A nanobody against a DUF2158 domain-containing protein

The target is a DUF2158 domain-containing protein from Pseudomonadota, and the sequence used may be a single domain of it.

Target sequence: MDLKPGDIVMLKSGGQAMTVAEAGEDSAVCLWMGEEGDLFRETLPLAVLDSIAVEVDDEDDNDDLDEDEQTKVA

The binder is a 124-residue nanobody, numbered sequentially along its chain rather than by an antibody scheme.

Starting nanobody: QVQLVESGGGLVQTGDSLRLSCAASGRINSNFMMGWFRQAPGKERELVAAIRLATRTLYYADFAKGRFTISRDNAKNMLYLRMSSLKPEDTAVYYCAAVEGSYDYLGAAEYDYWGQGTQVTVSS

Predicted structure:
């Protein structure tokens, strides 16, 4: 597993998605947001992390656009 | 109040493809996260893939990357998991799950609504 800043990980045990801030040889600095908006930061061993692939389904959203262009004033 | 019903499981061979379906009923809105989890015998339930409905952000476990695709049919309130290149280690009960909330929850413990599960067995 080769992590880079910006990659998404999770603990093998579950929980929230976490963002990698720094990747080391055996550990990574992981960030996540708390319920009150607090930013949490922990250095975690790579052995307890799973890499998570992230994609955005953007094309279908545009085709199914709910946005109404009738917000004209004239 | 949400009900989830999975279908599409079965016995397949190594290398096969299979599509799982999850019919959702009840009040699902954009403030939900939905996902697929699996549980092999003697193991804990683990994330396969999840979608944040509001942003349509897709999350895939590492073992699913490149082999599995989560998708949603907005009009029919359906969630799908297309699985390809199946291996014996993919043998498990697959669950559809949902939770209402603001965070991108990826662990099974955070999900409130669960289907009954559908068995997928991949023979060598």
């Amino acid at each position: 597993m080769d992590l880079k800043p910006g990659d998404i990980v999770m603990l093998k045990s579950g929980g929230q998605a976490m963002t990698v801030a720094e990747a080391g040889e055996d550990s990574a600095v992981c960030l996540w947001m708390g319920e009150e908006g607090d930013l949490f930061r922990e250095t975690l061993p790579l052995a307890v992390l799973d890499s998570i692939a992230v994609e955005v389904d953007d094309e279908d959203d545009n085709d199914d656009l709910d946005e109404d262009e009738q917000t004209k004033v004239a | 109040q949400v009900q989830l019903v999975e279908s599409g499981g079965g016995l397949v061979q190594t290398g096969d493809s299979l599509r799982l379906s999850c019919a959702a009923s009840g009040r699902i809105n954009s403030n939900f996260m939905m996902g697929w989890f699996r549980q092999a015998p003697g193991k804990e339930r683990e994330l396969v893939a999840a979608i944040r409905l509001a942003t349509r952000t897709l999350y895939y476990a590492d073992f699913a990357k490149g082999r599995f695709t989560i998708s949603r049919d907005n009009a029919k309130n359906m969630l799908y998991l297309r699985m390809s290149s199946l291996k014996p280690e993919d043998t498990a009960v697959y669950y559809c799950a949902a939770v209402e909330g603001s965070y991108d929850y990826l662990g099974a413990a955070e999900y409130d609504y669960w289907g009954q599960g559908t068995q997928v067995t991949v023979s060598s």

The target's site has two parts. One is a strand from Ser51 to Val56 that leads into an acidic tail at Asp57. The other comprises Met10, the Gly14 to Ala17 loop, and Met33 to Glu35. The nanobody's CDR2 and adjoining framework lie along the strand, while CDR3 sits against the second part.

Every structure and binding effect described here is a computational prediction, with nothing measured. Each step alters the parent sequence, meaning the best design up to that point, and is compared with it.

Step 1. Leu106Pro, in CDR3, reduces predicted binding. The leucine rests against the target's Met10, Ala17 and Ile52 and makes a backbone hydrogen bond with Gly15. The variant cannot be placed reliably, so its contacts are unknown. Proline has a short reach and no backbone NH, and could plausibly disturb both interactions.

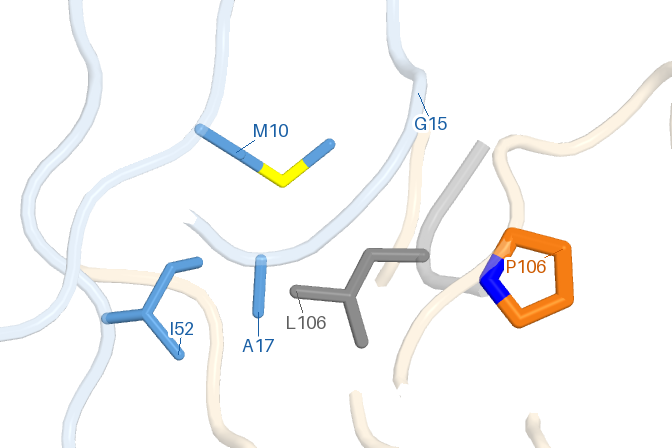
Leu106Pro laid onto the parent's pose near target Met10, Gly15, Ala17 and Ile52, with the old side chain gray, the new one orange and target residues blue. Dashes in these pictures mark polar contacts in a single prediction; the text counts only contacts that most of the models share.

Step 2. Asp104Val and Leu106Tyr, made together in CDR3, leave the modelled interaction much weaker. In the parent, Asp104 hydrogen-bonds through its backbone to target Ala17, the same residue that Leu106 leans on. No dependable pose emerges for the variant, and this step cannot divide the loss between the two changes.

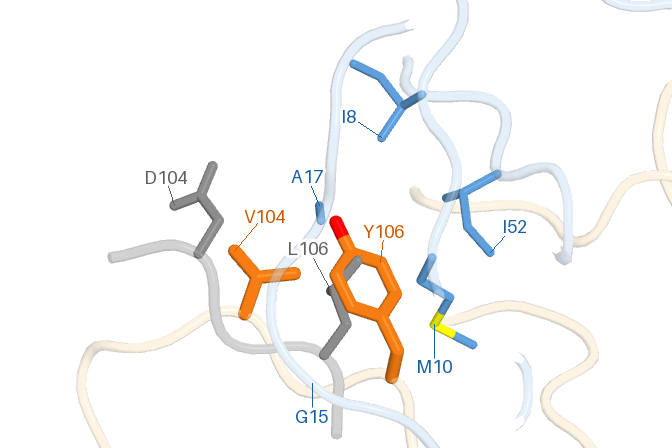
Asp104Val and Leu106Tyr, with target Ile8, Met10, Gly15, Ala17 and Ile52.

Step 3. Leu58Pro, in CDR2, is predicted to be very harmful. The leucine lies against target Glu55 and Asp57, and its backbone bonds to that of Glu55. The variant's position on the target is uncertain, but proline is a poor partner in strand pairing and probably breaks this arrangement.

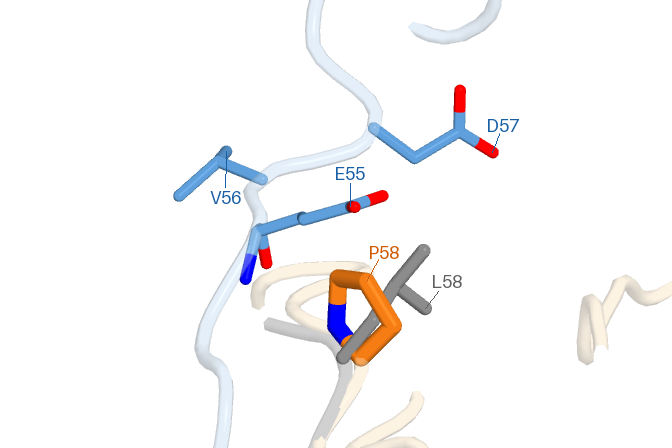
Leu58Pro laid onto the parent's pose beside target Glu55, Val56 and Asp57.

Step 4. With Tyr103Leu, in CDR3, predicted binding is greatly improved. The tyrosine contacts target Gln16, Gly34 and Glu35 and hydrogen-bonds to the backbone of the last two. Leucine gives up those bonds but keeps all three contacts and adds Met33. Nearby, the binder's Tyr105 gains a hydrogen bond to target Glu35, and its Leu106 reaches target Gln16. A smaller nonpolar side chain may let the whole loop settle more closely. This variant becomes the parent sequence.

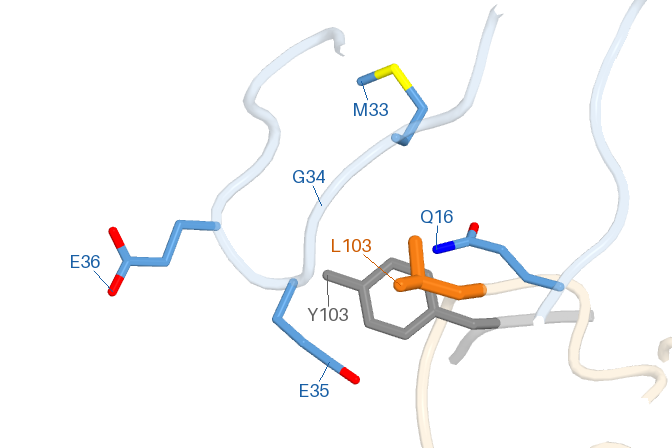
Tyr103Leu among target Gln16, Met33, Gly34, Glu35 and Glu36.

Step 5. Leu103His makes the modelled interaction weaker. Histidine still touches target Gln16 and Glu35 but loses Met33 and Gly34, and the contacts just gained by the binder's Tyr105 and Leu106 disappear. Taken with the tyrosine, this suggests that a flat ring with polar groups fits here less well than an aliphatic chain. Leucine stays.

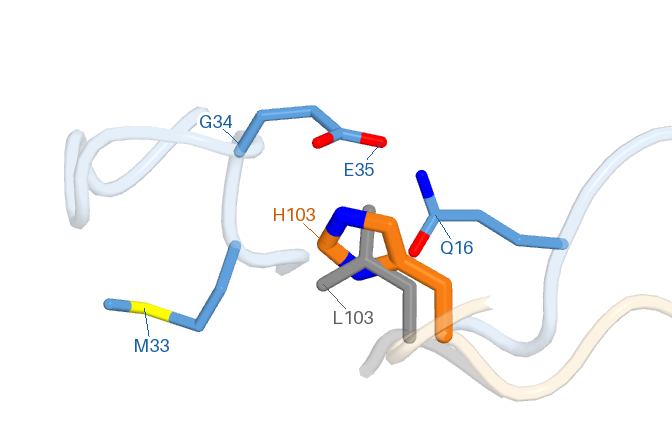
Leu103His with target Gln16, Met33, Gly34 and Glu35.

Step 6. Predicted binding is reduced by Tyr105Thr, in CDR3. The tyrosine's hydrogen bond to target Glu35 goes, and threonine only grazes Gly15 and Gln16. The binder's Leu103 also loses target Met33, and its Leu106 loses target Gln16. The short, branched side chain may give the loop less support than a ring does.

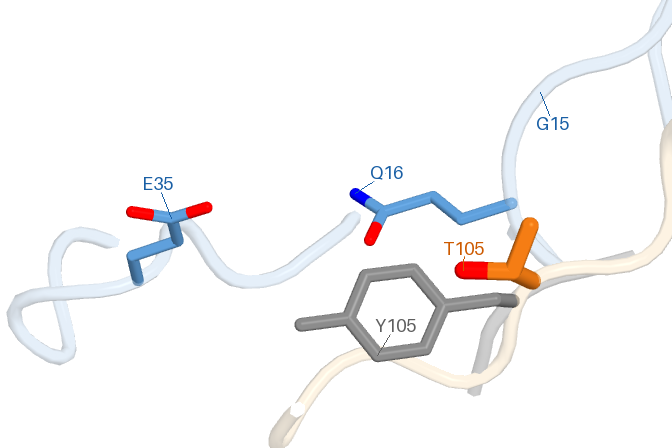
Tyr105Thr near target Gly15, Gln16 and Glu35.

Step 7. Leu106Tyr, this time alone, sharply reduces predicted binding. Leucine sits among target Met10, Gln16, Ala17 and Ile52, whereas the tyrosine variant finds no trustworthy pose. The ring and its hydroxyl are probably too much for this mostly nonpolar space. This change could therefore account for the loss in step 2, although that does not clear Asp104Val.

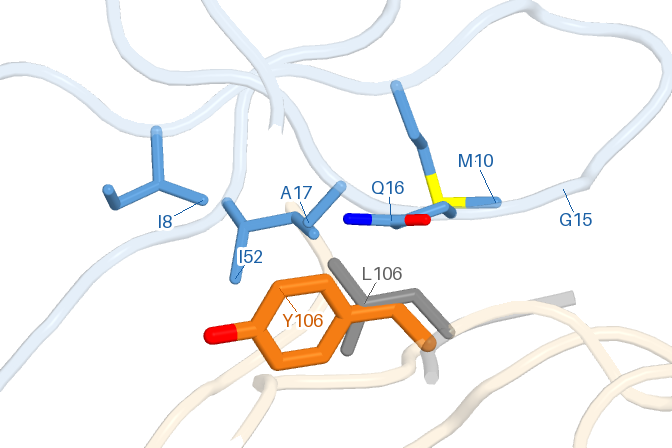
Leu106Tyr with target Ile8, Met10, Gly15, Gln16, Ala17 and Ile52.

Step 8. The modelled interaction gets much weaker with Thr57Asn, in CDR2. The threonine only brushes target Val54 and Glu55, and asparagine does no more with Glu55 and Val56. Yet the binder moves on the target, and its Arg56 loses a salt bridge to target Glu59. Such light contacts do not explain so large a loss. Threonine favors an extended backbone, so it may be holding this segment in shape.

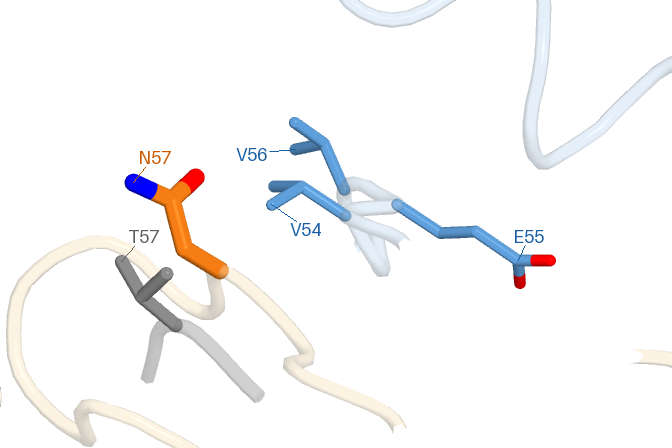
Thr57Asn beside target Val54, Glu55 and Val56.

Step 9. Arg56Ser, in CDR2, is predicted to be harmful. Serine keeps the backbone hydrogen bond and contact with target Asp57 but cannot replace the arginine's salt bridge to Glu59. The binder's Leu103 also slips off target Met33. A long, positive side chain seems better suited to the target's acidic tail.

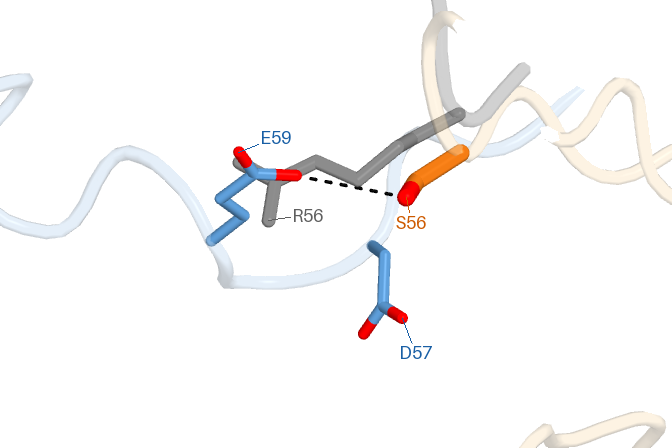
Arg56Ser with target Asp57 and Glu59.

Step 10. After Tyr105His, predicted binding is essentially unchanged. Like threonine, histidine makes only glancing contact with target Gly15 and Gln16, and both the bond to Glu35 and the contact of binder Leu103 with target Met33 are lost. Those two interactions thus look dispensable. Here, though, binder Leu106 stays on target Gln16, consistent with a ring at position 105 supporting the loop. The parent keeps its tyrosine.

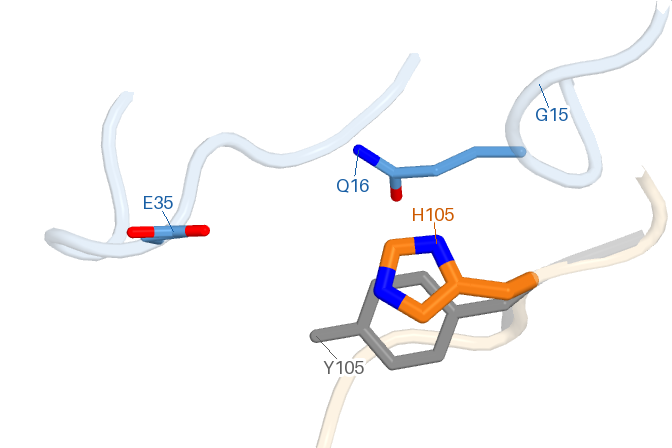
Tyr105His near target Gly15, Gln16 and Glu35.

Step 11. Tyr59Asp, in CDR2, causes a large drop in predicted binding. The tyrosine covers target Ile8, Ala17, Ile52 and Val54, a nonpolar patch linking the two parts of the site. The variant has no reliable placement. Aspartate would presumably cover little of this patch while bringing a charge against it.

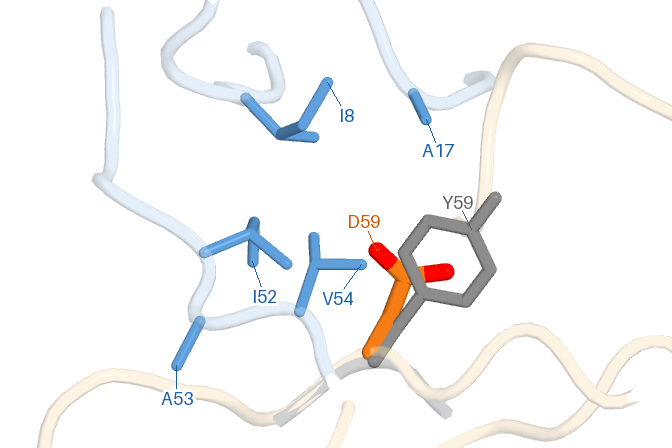
Tyr59Asp laid onto the parent's pose by target Ile8, Ala17, Ile52, Ala53 and Val54.

Step 12. Leu58Lys weakens the modelled interaction. Lysine preserves the backbone bond to target Glu55 and the contacts with Glu55 and Asp57, and even forms a salt bridge to Asp57. However, it loses target Val56, and the binder's Arg56 loses its bridge to target Glu59. The new ion pair apparently does not repay these losses, so an acidic target need not reward every added positive charge.

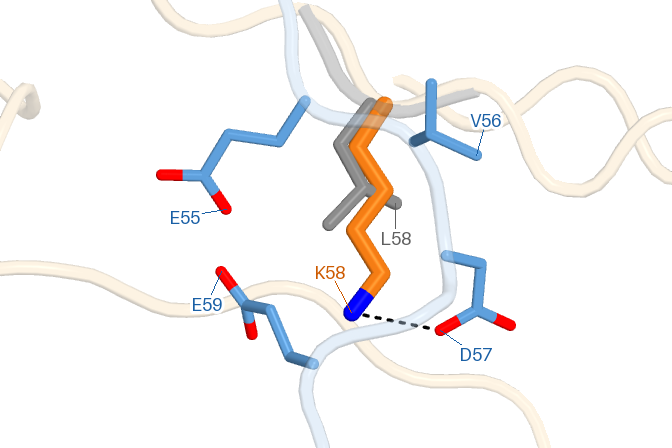
Leu58Lys with target Glu55, Val56, Asp57 and Glu59.

Step 13. Val99Phe and Asp104Asn, both in CDR3, together improve predicted binding. Neither residue at position 99 makes lasting contact with the target, and Asn104 keeps the backbone bond to target Ala17. The binder's Tyr105 trades its bond to target Glu35 for contact with Gly15 and Gln16, while its Leu106 lets go of target Gln16. Removing a negative charge near an acidic protein could help, as could a phenylalanine bracing the loop, but the two effects cannot be separated. Both changes enter the parent sequence.

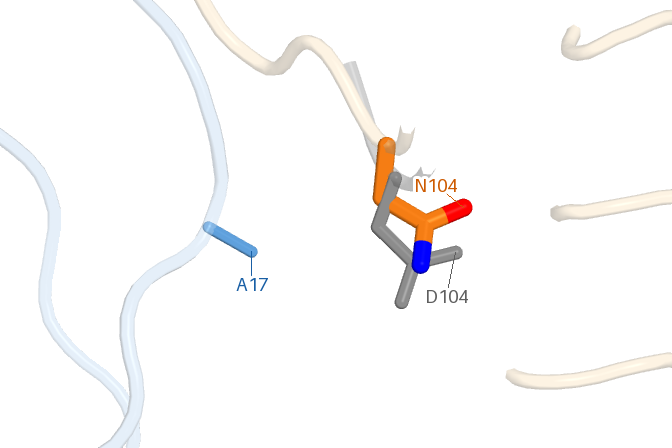
Asp104Asn beside target Ala17.

Step 14. Asn104Val is predicted to do severe harm. Valine retains the backbone bond to target Ala17 and adds contact with that residue, but the binder's Tyr59 loses its own contact there. Branching so close to the backbone may crowd the spot or strain the loop. Valine may therefore have contributed to the loss in step 2 as well.

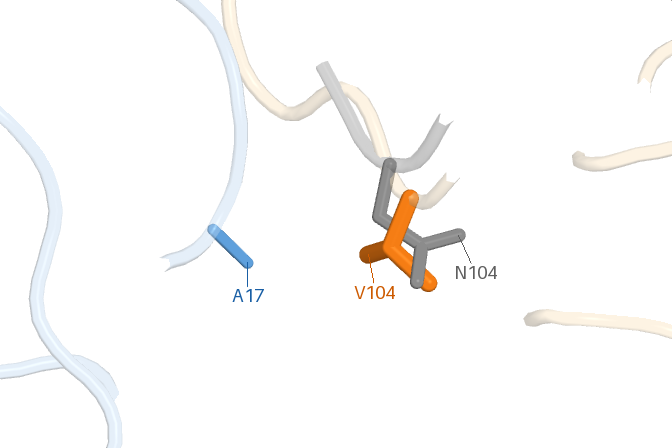
Asn104Val beside target Ala17.

Step 15. Leu106Val reduces predicted binding. Valine meets the same target residues, Met10, Ala17 and Ile52, and keeps the backbone bond to Gly15. Being one carbon shorter, it probably fills the space less completely. With proline and tyrosine also faring worse, this position appears to select for size and shape as well as hydrophobicity.

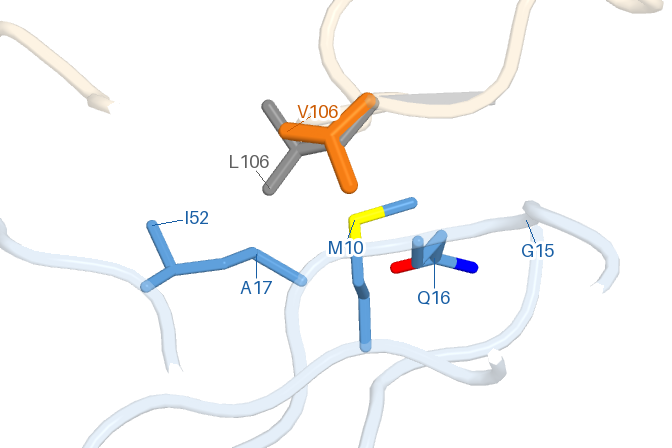
Leu106Val, with the parent laid onto the new pose, near target Met10, Gly15, Gln16, Ala17 and Ile52.

Step 16. When Arg56Ser is combined with Asn104Asp, the modelled interaction gets weaker. The pose moves, and serine merely skims target Glu55, Val56 and Asp57, without the arginine's backbone bond to Asp57. Asp104 still bonds to target Ala17. Both changes make the binder more negative, but Arg56Ser was already unfavorable alone in step 9, so this does not establish a cost for the aspartate.

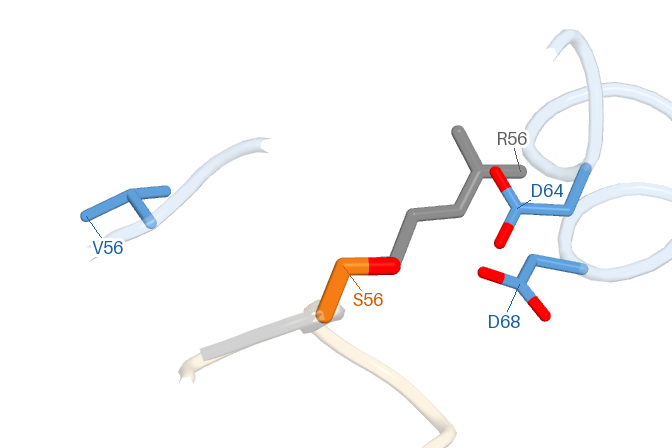
Arg56Ser, with the parent laid onto the new pose, and target Val56, Asp64 and Asp68.

Step 17. Predicted binding is reduced with Asn104His. The backbone bond to target Ala17 persists, and the contacts offer no explanation. Since histidine and valine both fall short of asparagine, a compact polar side chain may best suit the loop here.

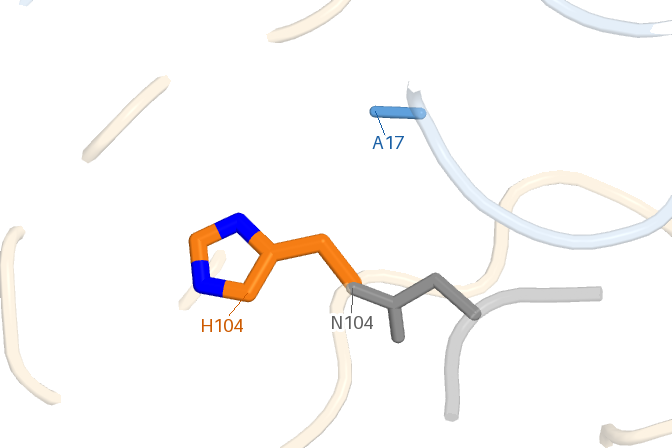
Asn104His beside target Ala17.

Step 18. Arg56Lys is predicted to be harmless, though it brings no clear gain. Lysine keeps the backbone bond and contact with target Asp57 and adds a salt bridge to Asp63. Set against serine, this suggests that length and positive charge matter more than any particular acidic partner. Arginine is retained.

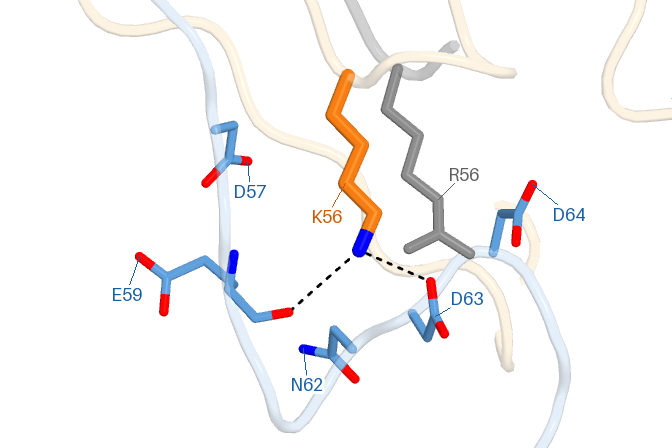
Arg56Lys with target Asp57, Glu59, Asn62, Asp63 and Asp64.

Step 19. Gly107Gln, in CDR3, greatly weakens the modelled interaction. Glycine makes a backbone hydrogen bond with target Gly15. Glutamine loses that bond and rests against Gly14 instead, and the binder's Tyr59 comes off target Ala17. A side chain here probably prevents the close approach of the two backbones.

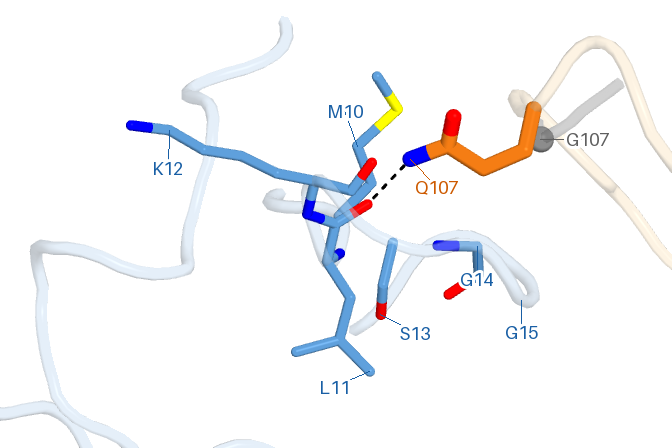
Gly107Gln near target Met10 and Leu11 through Gly15.

The best design is the one from step 13, carrying Val99Phe, Tyr103Leu and Asp104Asn. Its predicted binding is greatly improved over the start, and its interface is modelled with confidence.

Final nanobody: QVQLVESGGGLVQTGDSLRLSCAASGRINSNFMMGWFRQAPGKERELVAAIRLATRTLYYADFAKGRFTISRDNAKNMLYLRMSSLKPEDTAVYYCAAFEGSLNYLGAAEYDYWGQGTQVTVSS

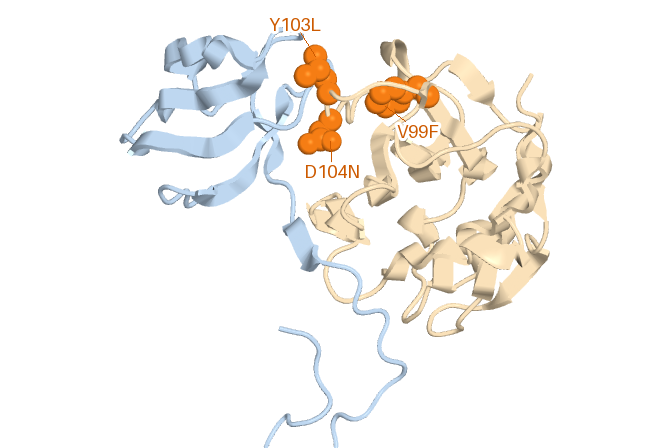
The final complex, with the target pale blue, the binder pale orange and the side chains that differ from the start as orange spheres.

For this target, the predictions favor a binder that pairs backbone to backbone in two places. Binder residues 56, 58 and 60 bond to target Asp57, Glu55 and Ala53, while binder residues 104, 106 and 107 bond to target Ala17 and Gly15. Between these anchors, the binder's Tyr59 and Leu106 cover the target's nonpolar patch around Met10, Ala17, Ile52 and Val54.

Along CDR2, the preferred side chains are a long basic one at 56, threonine at 57, leucine at 58 and tyrosine at 59. In CDR3 they are leucine at 103, which gives the largest predicted gain, a compact polar residue at 104, a ring at 105, leucine at 106 and glycine at 107. Phe99 and Asn104 are supported as a pair. The predictions disfavor proline at 58 or 106, a negative charge at 59, valine or histidine at 104, a larger or smaller residue at 106, and glutamine's bulk at 107. They also argue against trading nonpolar contact for a salt bridge at 58, or treating a lightly contacting position such as 57 as free to change.